# Side-chain swaps in a minibinder for aspartate 1-decarboxylase

Target, aspartate 1-decarboxylase: MELSVLKAKIHRAVVTEADLHYVGSITIDQDLMDAAGLLSYEKVLVADIDNGNRLETYIIAGPRGSGIICLNGASARLVSPGDRVIVMAFCTMSPEEAKTHRPTVVFVDDKNVISEITYYEEHGMIG

Starting minibinder, 76 residues: PAMDAYPSEEAAKRAFTAAHRRYLRLAKRRIRRHGGDKSAPETPEEEAAWAEWDFALEAVDEFKRERRRRRRRRRQ

Backbone model:
């Protein structure tokens, strides 16, 4: 039996731009990608906290230190600049591996600068 | 309140996006001038764009909170 478990997330990041005129992806500041252990072209689920929309897309790296979180293409119709989003990546593992697995959770401030990185998630954590 | 500086939530969102784009252009220029060194000190223009970005974001958040308050009151 293989489980799908949370690998990493970027928690409550601010959408900086939504661009309908580009290929469908999410551009993420490389510093955030490094902190979360995320790679270019990796598939992620994006949940918009402000409107409840959810979408699946892939990552393109943005400039380090920019704070960029830009939804491109069709994804841009589901979010607005200034919205808060949760970017989640998942992985598969055995139940035995899952017993010691700890997801990486990256918390950011209002400018998408990293404020905290944790390797666990408990009910009510905000950052 | 920051929201009072804008005629609408949409105007605040446009200002937020514009300030962020300006910051990105200035930061890219600064990094290029320093051979790719991202740790170089920010310029006064970058600091101004950052402040505009922060102010516009506060306004967007205020508009969203006010919209939510009005929706809750109408339901009650």
């Amino acid at each position: 039996m293989e489980l799908s478990v949370l690998k990493a997330k970027i928690h409550r990041a601010v959408v900086t731009e939504a661009d309908l005129h580009y290929v469908g992806s999410i551009t993420i500041d490389q510093d955030l990608m490094d902190a979360a252990g995320l790679l270019s072209y990796e598939k992620v689920l994006v949940a918009d906290i402000d409107n409840g929309n959810r979408l699946e897309t892939y990552i393109i790296a943005g400039p380090r230190g920019s704070g960029i979180i830009c939804l491109n293409g069709a994804s841009a119709r589901l979010v607005s600049p200034g919205d808060r989003v949760i970017v989640m990546a998942f992985c598969t593992m055995s139940p035995e591996e899952a017993k010691t697995h700890r997801p990486t959770v990256v918390f950011v401030d209002d400018k998408n600068v990293i404020s905290e990185i944790t390797y666990y998630e408990e009910h009510g954590m905000i950052g | 309140p920051a929201m009072d500086a804008y005629p609408s939530e949409e105007a605040a969102k446009r200002a937020f996006t514009a300030a962020h784009r300006r910051y990105l252009r200035l930061a890219k220029r600064r990094i290029r001038r320093h051979g790719g060194d991202k740790s170089a000190p920010e310029t006064p223009e970058e600091e101004a764009a950052w402040a505009e970005w922060d102010f516009a974001l506060e306004a967007v958040d205020e508009f969203k909170r006010e919209r939510r308050r009005r929706r809750r009151r109408r339901r009650q």

The site combined strands and loops of the target. The binder's first helix lay across target Thr16, Glu17, Ser66 and Pro81, while its second met a charged patch of target Asp50, Asp83, Arg84, Asp110 and Lys111.

All structures and binding effects here were computed, and none was measured. Each candidate was compared with the parent sequence, the best design up to that point. Residues belong to the binder unless assigned to the target.

## Candidate 1: R21V and K38R

R21V with K38R was expected to reduce affinity, and the complex could not be modelled reliably. Valine could not keep the salt bridge from Arg21, in helix 1, to target Glu17. In the loop, arginine preserved Lys38's positive charge beside the similarly charged target Arg64.

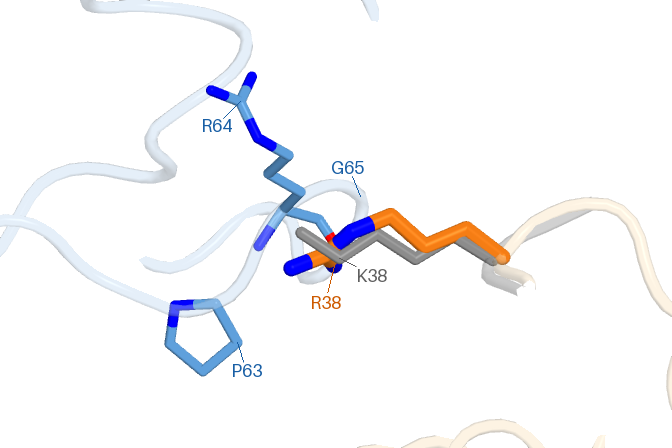
K38R near target Pro63, Arg64 and Gly65, overlaid on the parent's pose, with the old side chain gray, the new one orange and target residues blue. Dashes in these pictures mark polar contacts in a single prediction; only those that persist from model to model count as bonds in the text.

## Candidate 2: D54E and L57Y

Swapping in D54E and L57Y made binding less likely, by the model, and left the binder's placement uncertain. In helix 2, Asp54 had paired with target Lys111 and Leu57 had rested against target Asp110. Both replacements were larger and may have fitted poorly.

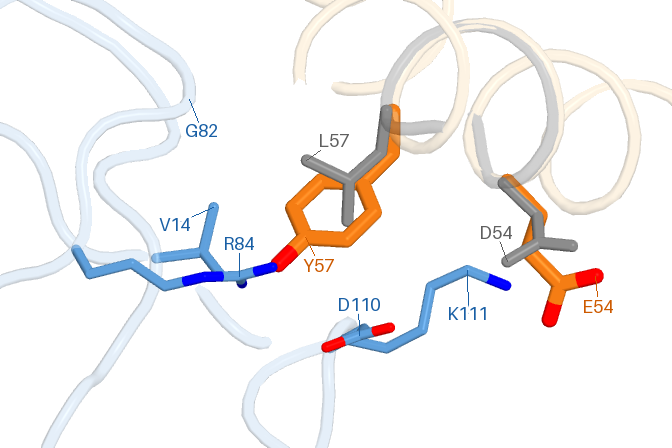
D54E and L57Y near target Arg84, Asp110 and Lys111, overlaid on the parent's pose.

## Candidate 3: F16A and K38R

Affinity was expected to fall with F16A and K38R, and no dependable complex emerged. Phe16, in helix 1, had covered target Val14, Thr16, Pro81 and Gly82. Alanine probably left that surface bare, though the loop swap may also have contributed.

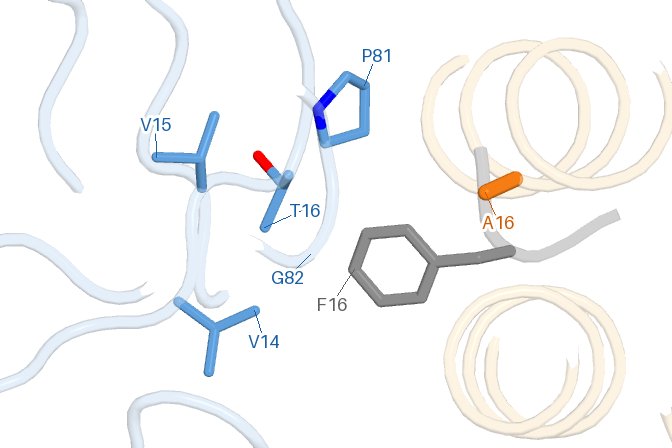
F16A beside target Val14, Thr16, Pro81 and Gly82.

## Candidate 4: W53D and K64N

The candidate carrying W53D and K64N was less likely to bind, by the model, and had no clear pose. In helix 2, Trp53 had leaned on target Lys111. Lys64 had formed salt bridges with target Asp50 and Asp83, plus a hydrogen bond to the target's Gly82 backbone. The swaps removed a broad ring and a well-matched charge.

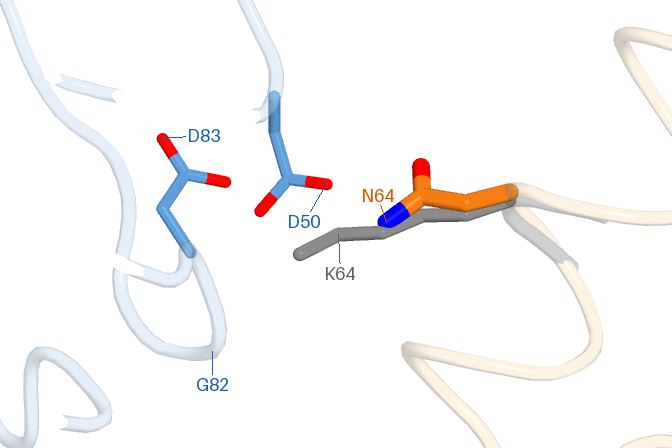
K64N near target Asp50, Gly82 and Asp83, overlaid on the parent's pose.

## Candidate 5: R21H and L57W

Together, R21H and L57W were expected to reduce affinity, with the docking unresolved. Mostly neutral histidine was a poor substitute for arginine opposite target Glu17, and tryptophan may have crowded Leu57's place by target Asp110.

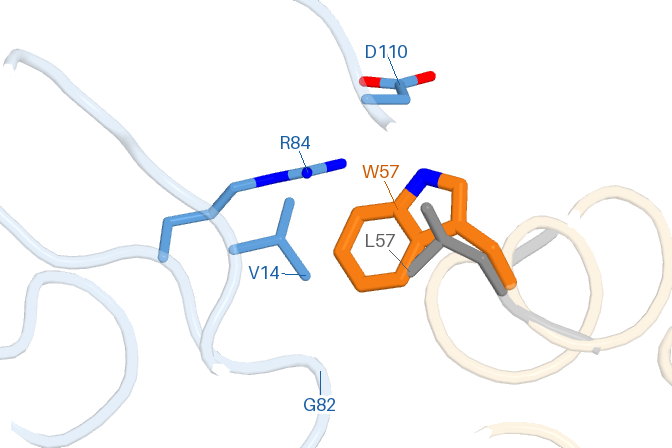
L57W near target Val14, Arg84 and Asp110, overlaid on the parent's pose.

## Candidate 6: T17V and V60I

T17V and V60I were expected to enhance affinity greatly. Thr17, in helix 1, had only grazed the target, whereas Val17 settled against target Glu17 and Pro81. In helix 2, the longer Ile60 firmed up a marginal contact with target Gly82. Small nonpolar additions apparently tightened the fit, and this became the parent sequence.

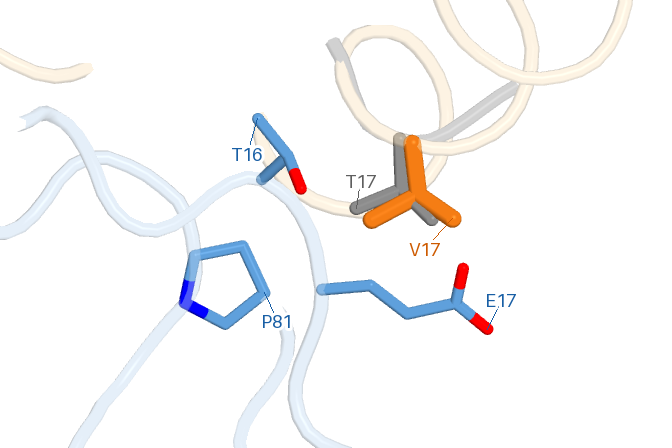
T17V beside target Thr16, Glu17 and Pro81.

## Candidate 7: I60Y and K64E

With I60Y and K64E, binding became far less likely, by the model, and no reliable pose remained. Glutamate presumably repelled target Asp50 and Asp83, and tyrosine may have been too bulky against target Gly82.

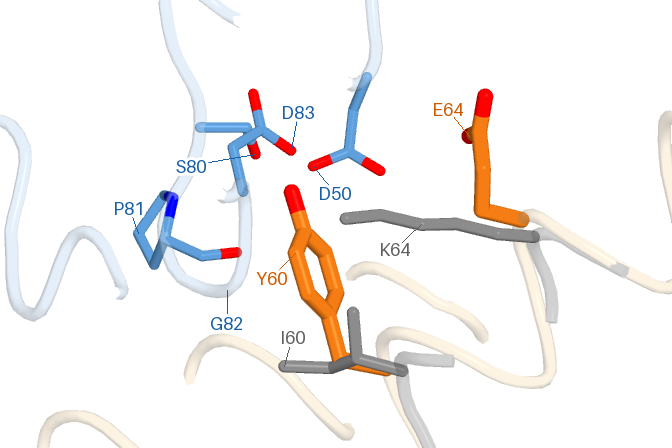
I60Y and K64E near target Asp50, Gly82 and Asp83, overlaid on the parent's pose.

## Candidate 8: W50Y and E62Q

The helix 2 swaps W50Y and E62Q were expected to enhance affinity. Tyr50 lay against target Lys111 as tryptophan had, while neither residue at position 62 touched the target consistently. Elsewhere, Leu24 gained contact with target Ile68. These differences did not clearly explain the gain, but both swaps entered the parent sequence.

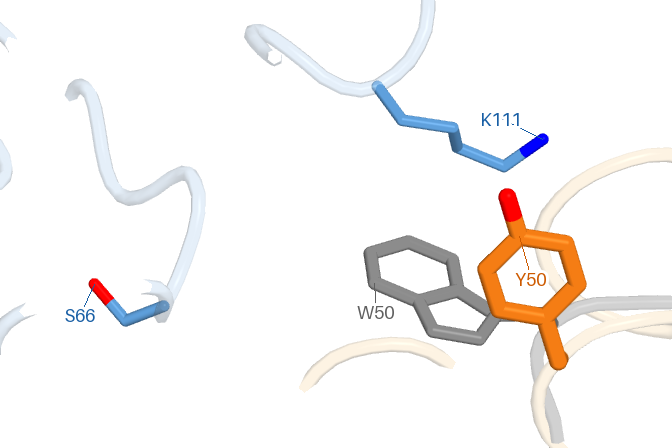
W50Y with target Ser66 and Lys111.

## Candidate 9: R21H and K64N

A large drop in affinity was expected from R21H and K64N, and the binder could not be placed with confidence. Each helix lost a positive charge that had paired with acidic target residues: Glu17 for helix 1, Asp50 and Asp83 for helix 2.

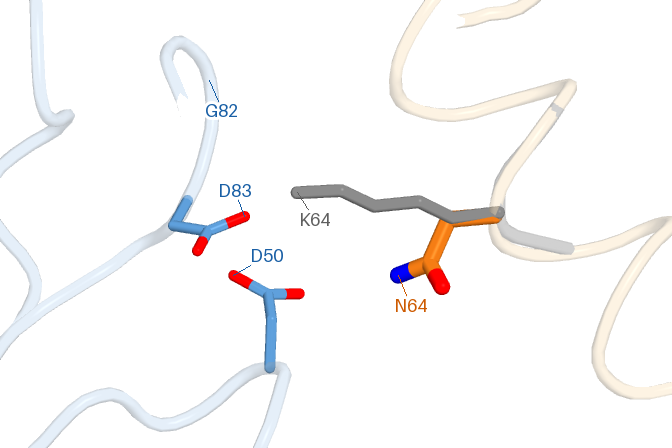
K64N near target Asp50, Gly82 and Asp83, overlaid on the parent's pose.

## Candidate 10: F16E and R21G

F16E and R21G left the binder much less likely to bind, by the model, with its position undefined. Glutamate put a charge where Phe16 had covered target Thr16 and Pro81. Glycine gave up the salt bridge to target Glu17 and may have loosened helix 1.

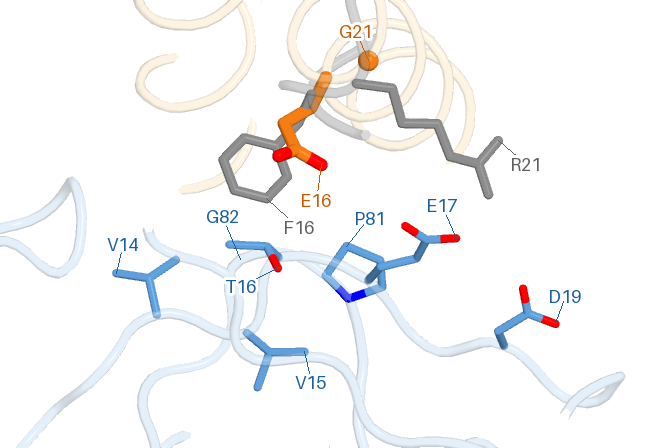
F16E and R21G near target Thr16, Glu17 and Pro81, overlaid on the parent's pose.

## Candidate 11: L24M and K64L

Combining L24M and K64L was expected to reduce affinity sharply and gave no trustworthy complex. Methionine preserved the nonpolar character of Leu24, which had touched target Ser66 and Ile68. Leucine at 64 was the likelier cause, since it could not pair with the target's aspartates.

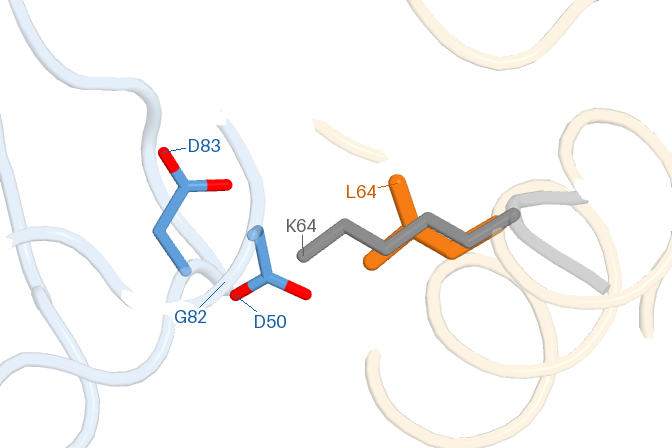
K64L near target Asp50, Gly82 and Asp83, overlaid on the parent's pose.

## Candidate 12: H20M and D61N

By the model, H20M with D61N made binding far less likely and the pose unclear. His20, in helix 1, had touched target Thr16 and Ile68 and hydrogen-bonded to the target's Ser66 backbone, a bond methionine could not replace. Asparagine removed Asp61's charge in helix 2, sacrificing a salt bridge to target Arg84 while easing possible repulsion from target Asp110.

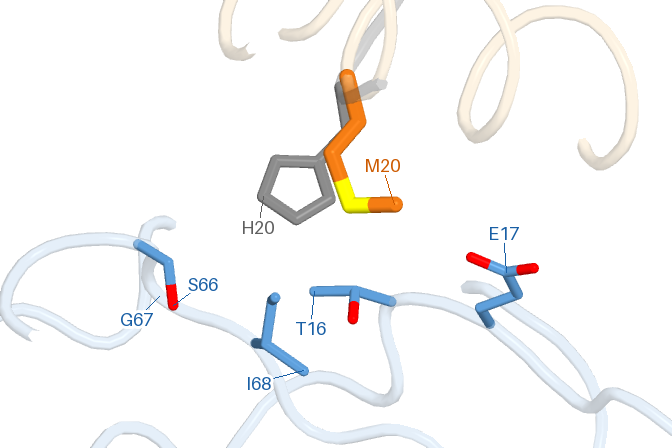
H20M near target Thr16, Ser66 and Ile68, overlaid on the parent's pose.

## Candidate 13: K13R and K64R

K13R and K64R were expected to reduce affinity. In helix 1, Arg13 traded lysine's hydrogen bond with target Ser80 for one to the target's Pro81 backbone and a salt bridge with target Asp83. The binder's new Arg64 kept lysine's contacts, but Ile60 lost touch with target Gly82. The bulkier arginines may have disturbed the close fit.

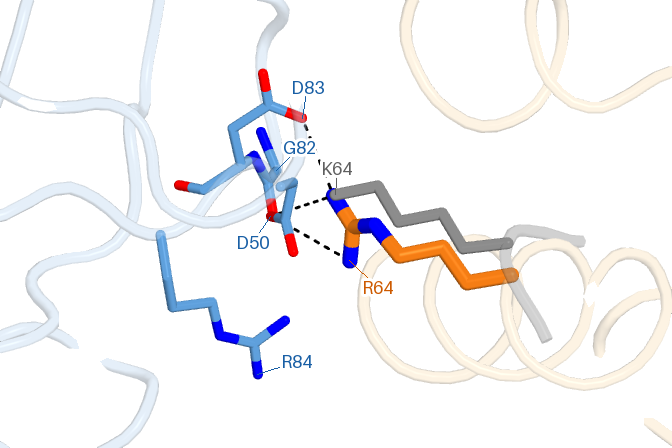
K64R beside target Asp50, Gly82, Asp83 and Arg84.

## Candidate 14: R21G and K64L

Affinity was expected to fall steeply with R21G and K64L, and no convincing pose was found. Neither replacement could sustain the salt bridges to target Glu17, Asp50 and Asp83.

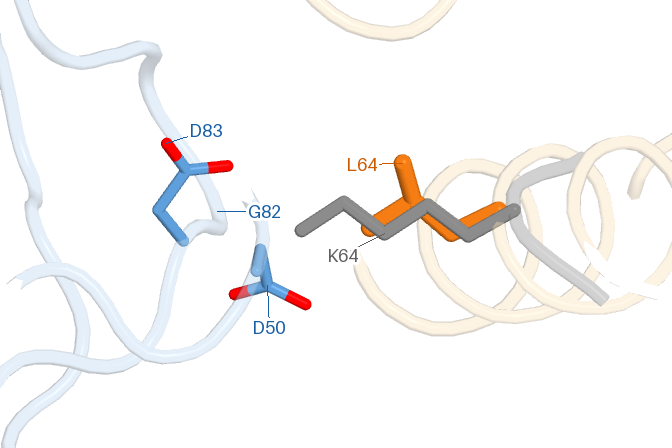
K64L near target Asp50, Gly82 and Asp83, overlaid on the parent's pose.

## Candidate 15: R21K and K64I

The R21K and K64I candidate was far less likely to bind, by the model, and its docking was uncertain. A positive charge remained available for target Glu17, so isolating the target's aspartates with a nonpolar Ile64 was the more plausible cause.

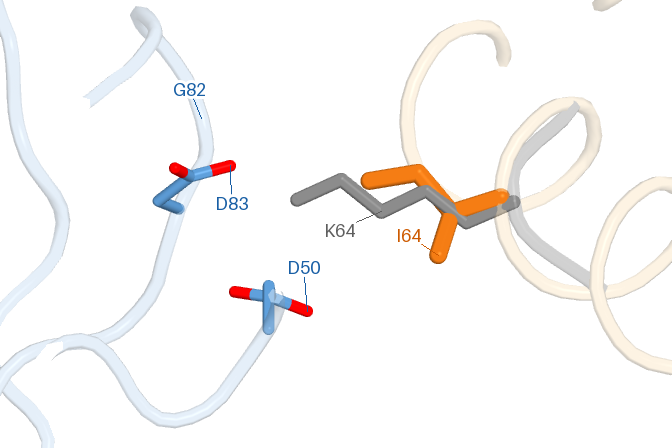
K64I near target Asp50, Gly82 and Asp83, overlaid on the parent's pose.

## Candidate 16: K13Q and K64N

K13Q plus K64N was expected to reduce affinity greatly, with no settled pose. Lys13 had hydrogen-bonded to target Ser80. Both amides could still donate hydrogen bonds, but lacked lysine's reach and its attraction to the target's acidic patch.

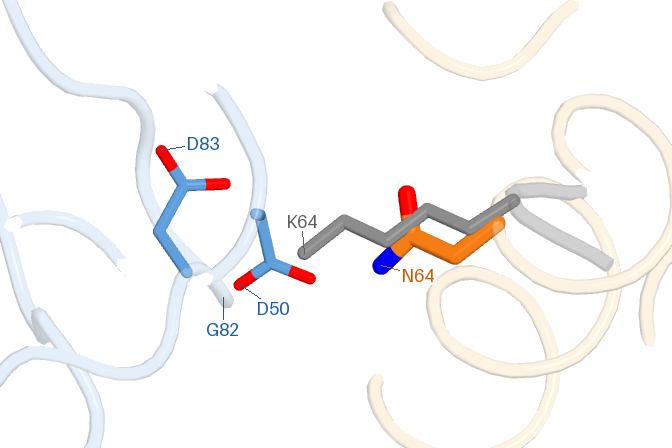
K64N near target Asp50, Gly82 and Asp83, overlaid on the parent's pose.

## Candidate 17: K13Q and Y50V

Binding was much less likely, by the model, after K13Q and Y50V, and the complex was poorly defined. Glutamine may have missed target Ser80, while valine lacked the flat ring that had lain against target Lys111.

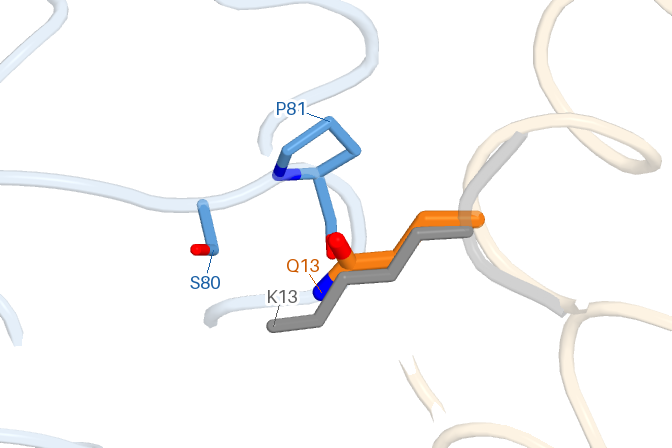
K13Q near target Ser80 and Pro81, overlaid on the parent's pose.

## Candidate 18: A27L and E42R

A27L and E42R were expected to enhance affinity. In helix 1, Leu27 reached target Gly65 and Ser66, where alanine had made no lasting contact. Loop position 42 had no regular partner before or after.

Tyr23, Lys28 and Arg21 also gained contacts with target Ser66, Pro63 and Asp19, respectively, while Leu24 lost target Ile68. Broader coverage of the target's loop probably helped, and this became the parent sequence.

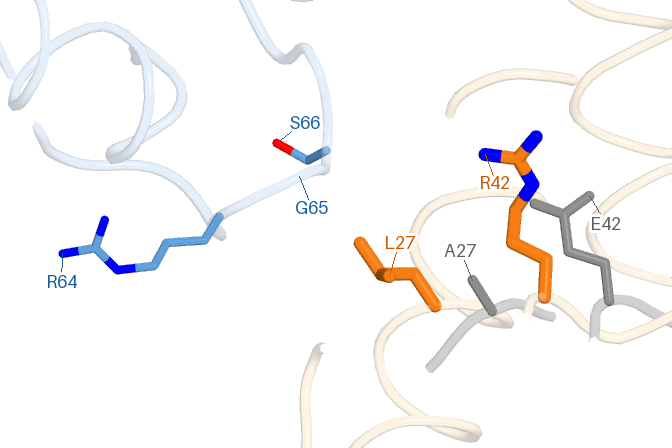
A27L and E42R with target Arg64, Gly65 and Ser66.

## Candidate 19: K38Y and D54G

With K38Y and D54G, the binder was more likely to bind, by the model. Tyr38 kept the contact with target Arg64, offering a neutral ring that can suit arginine better than another positive charge. That may have outweighed two losses: Gly54 gave up the salt bridge to target Lys111, and Lys28 left target Pro63. Both swaps were kept.

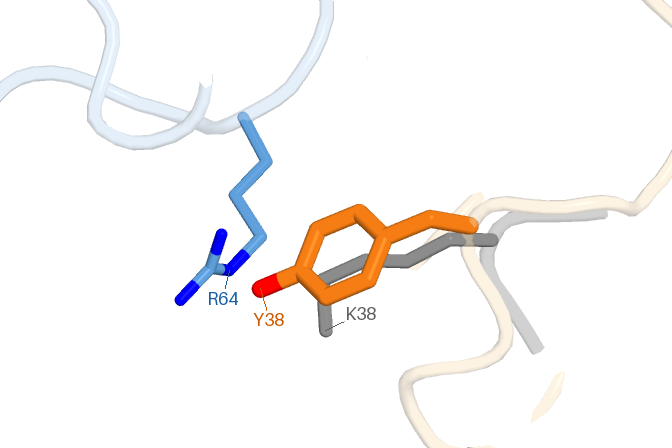
K38Y beside target Arg64.

## The final design

Candidate 19 was the best overall, carrying T17V, A27L, K38Y, E42R, W50Y, D54G, V60I and E62Q. Its interface was modelled with confidence, and it was expected to bind far better than the starting design.

Final sequence: PAMDAYPSEEAAKRAFVAAHRRYLRLLKRRIRRHGGDYSAPRTPEEEAAYAEWGFALEAIDQFKRERRRRRRRRRQ

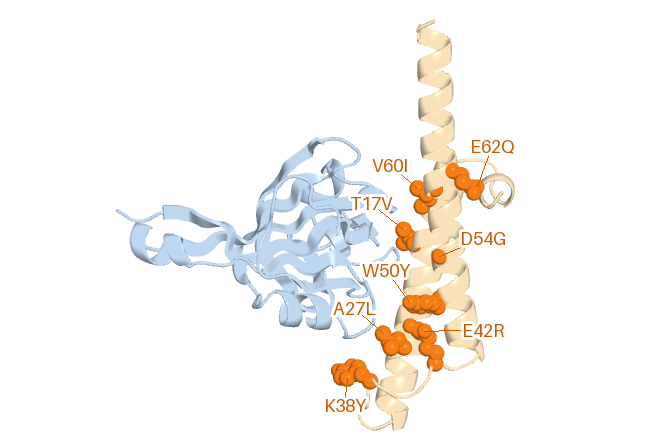
The final complex, with the target pale blue, the binder pale orange and side chains that differ from the start as orange spheres.

## What the predictions favored

Swaps always came in pairs, so preferences at single positions remained inferences.

The predictions favored complementary charges: Lys64 for target Asp50 and Asp83, Arg21 for target Glu17, and Asp61 for target Arg84. Hydrogen bonds from Lys13 to target Ser80 and from His20 to the target's Ser66 backbone supported these anchors.

Around them, the models preferred snug nonpolar contacts: Phe16 and Val17 by target Pro81, Leu57 by target Val14, and Tyr23, Leu24 and Leu27 over target Ser66. Aromatic rings suited the target's long basic side chains, with Tyr38 on its Arg64, and Tyr50 and Trp53 on its Lys111. The salt bridge from position 54 appeared dispensable.

The predictions argued against replacing Arg21 or Lys64, even in candidates that kept the charge. They also disfavored candidates that removed the rings at 16, 20, 50 or 53, or put bulky aromatics at 57 or 60.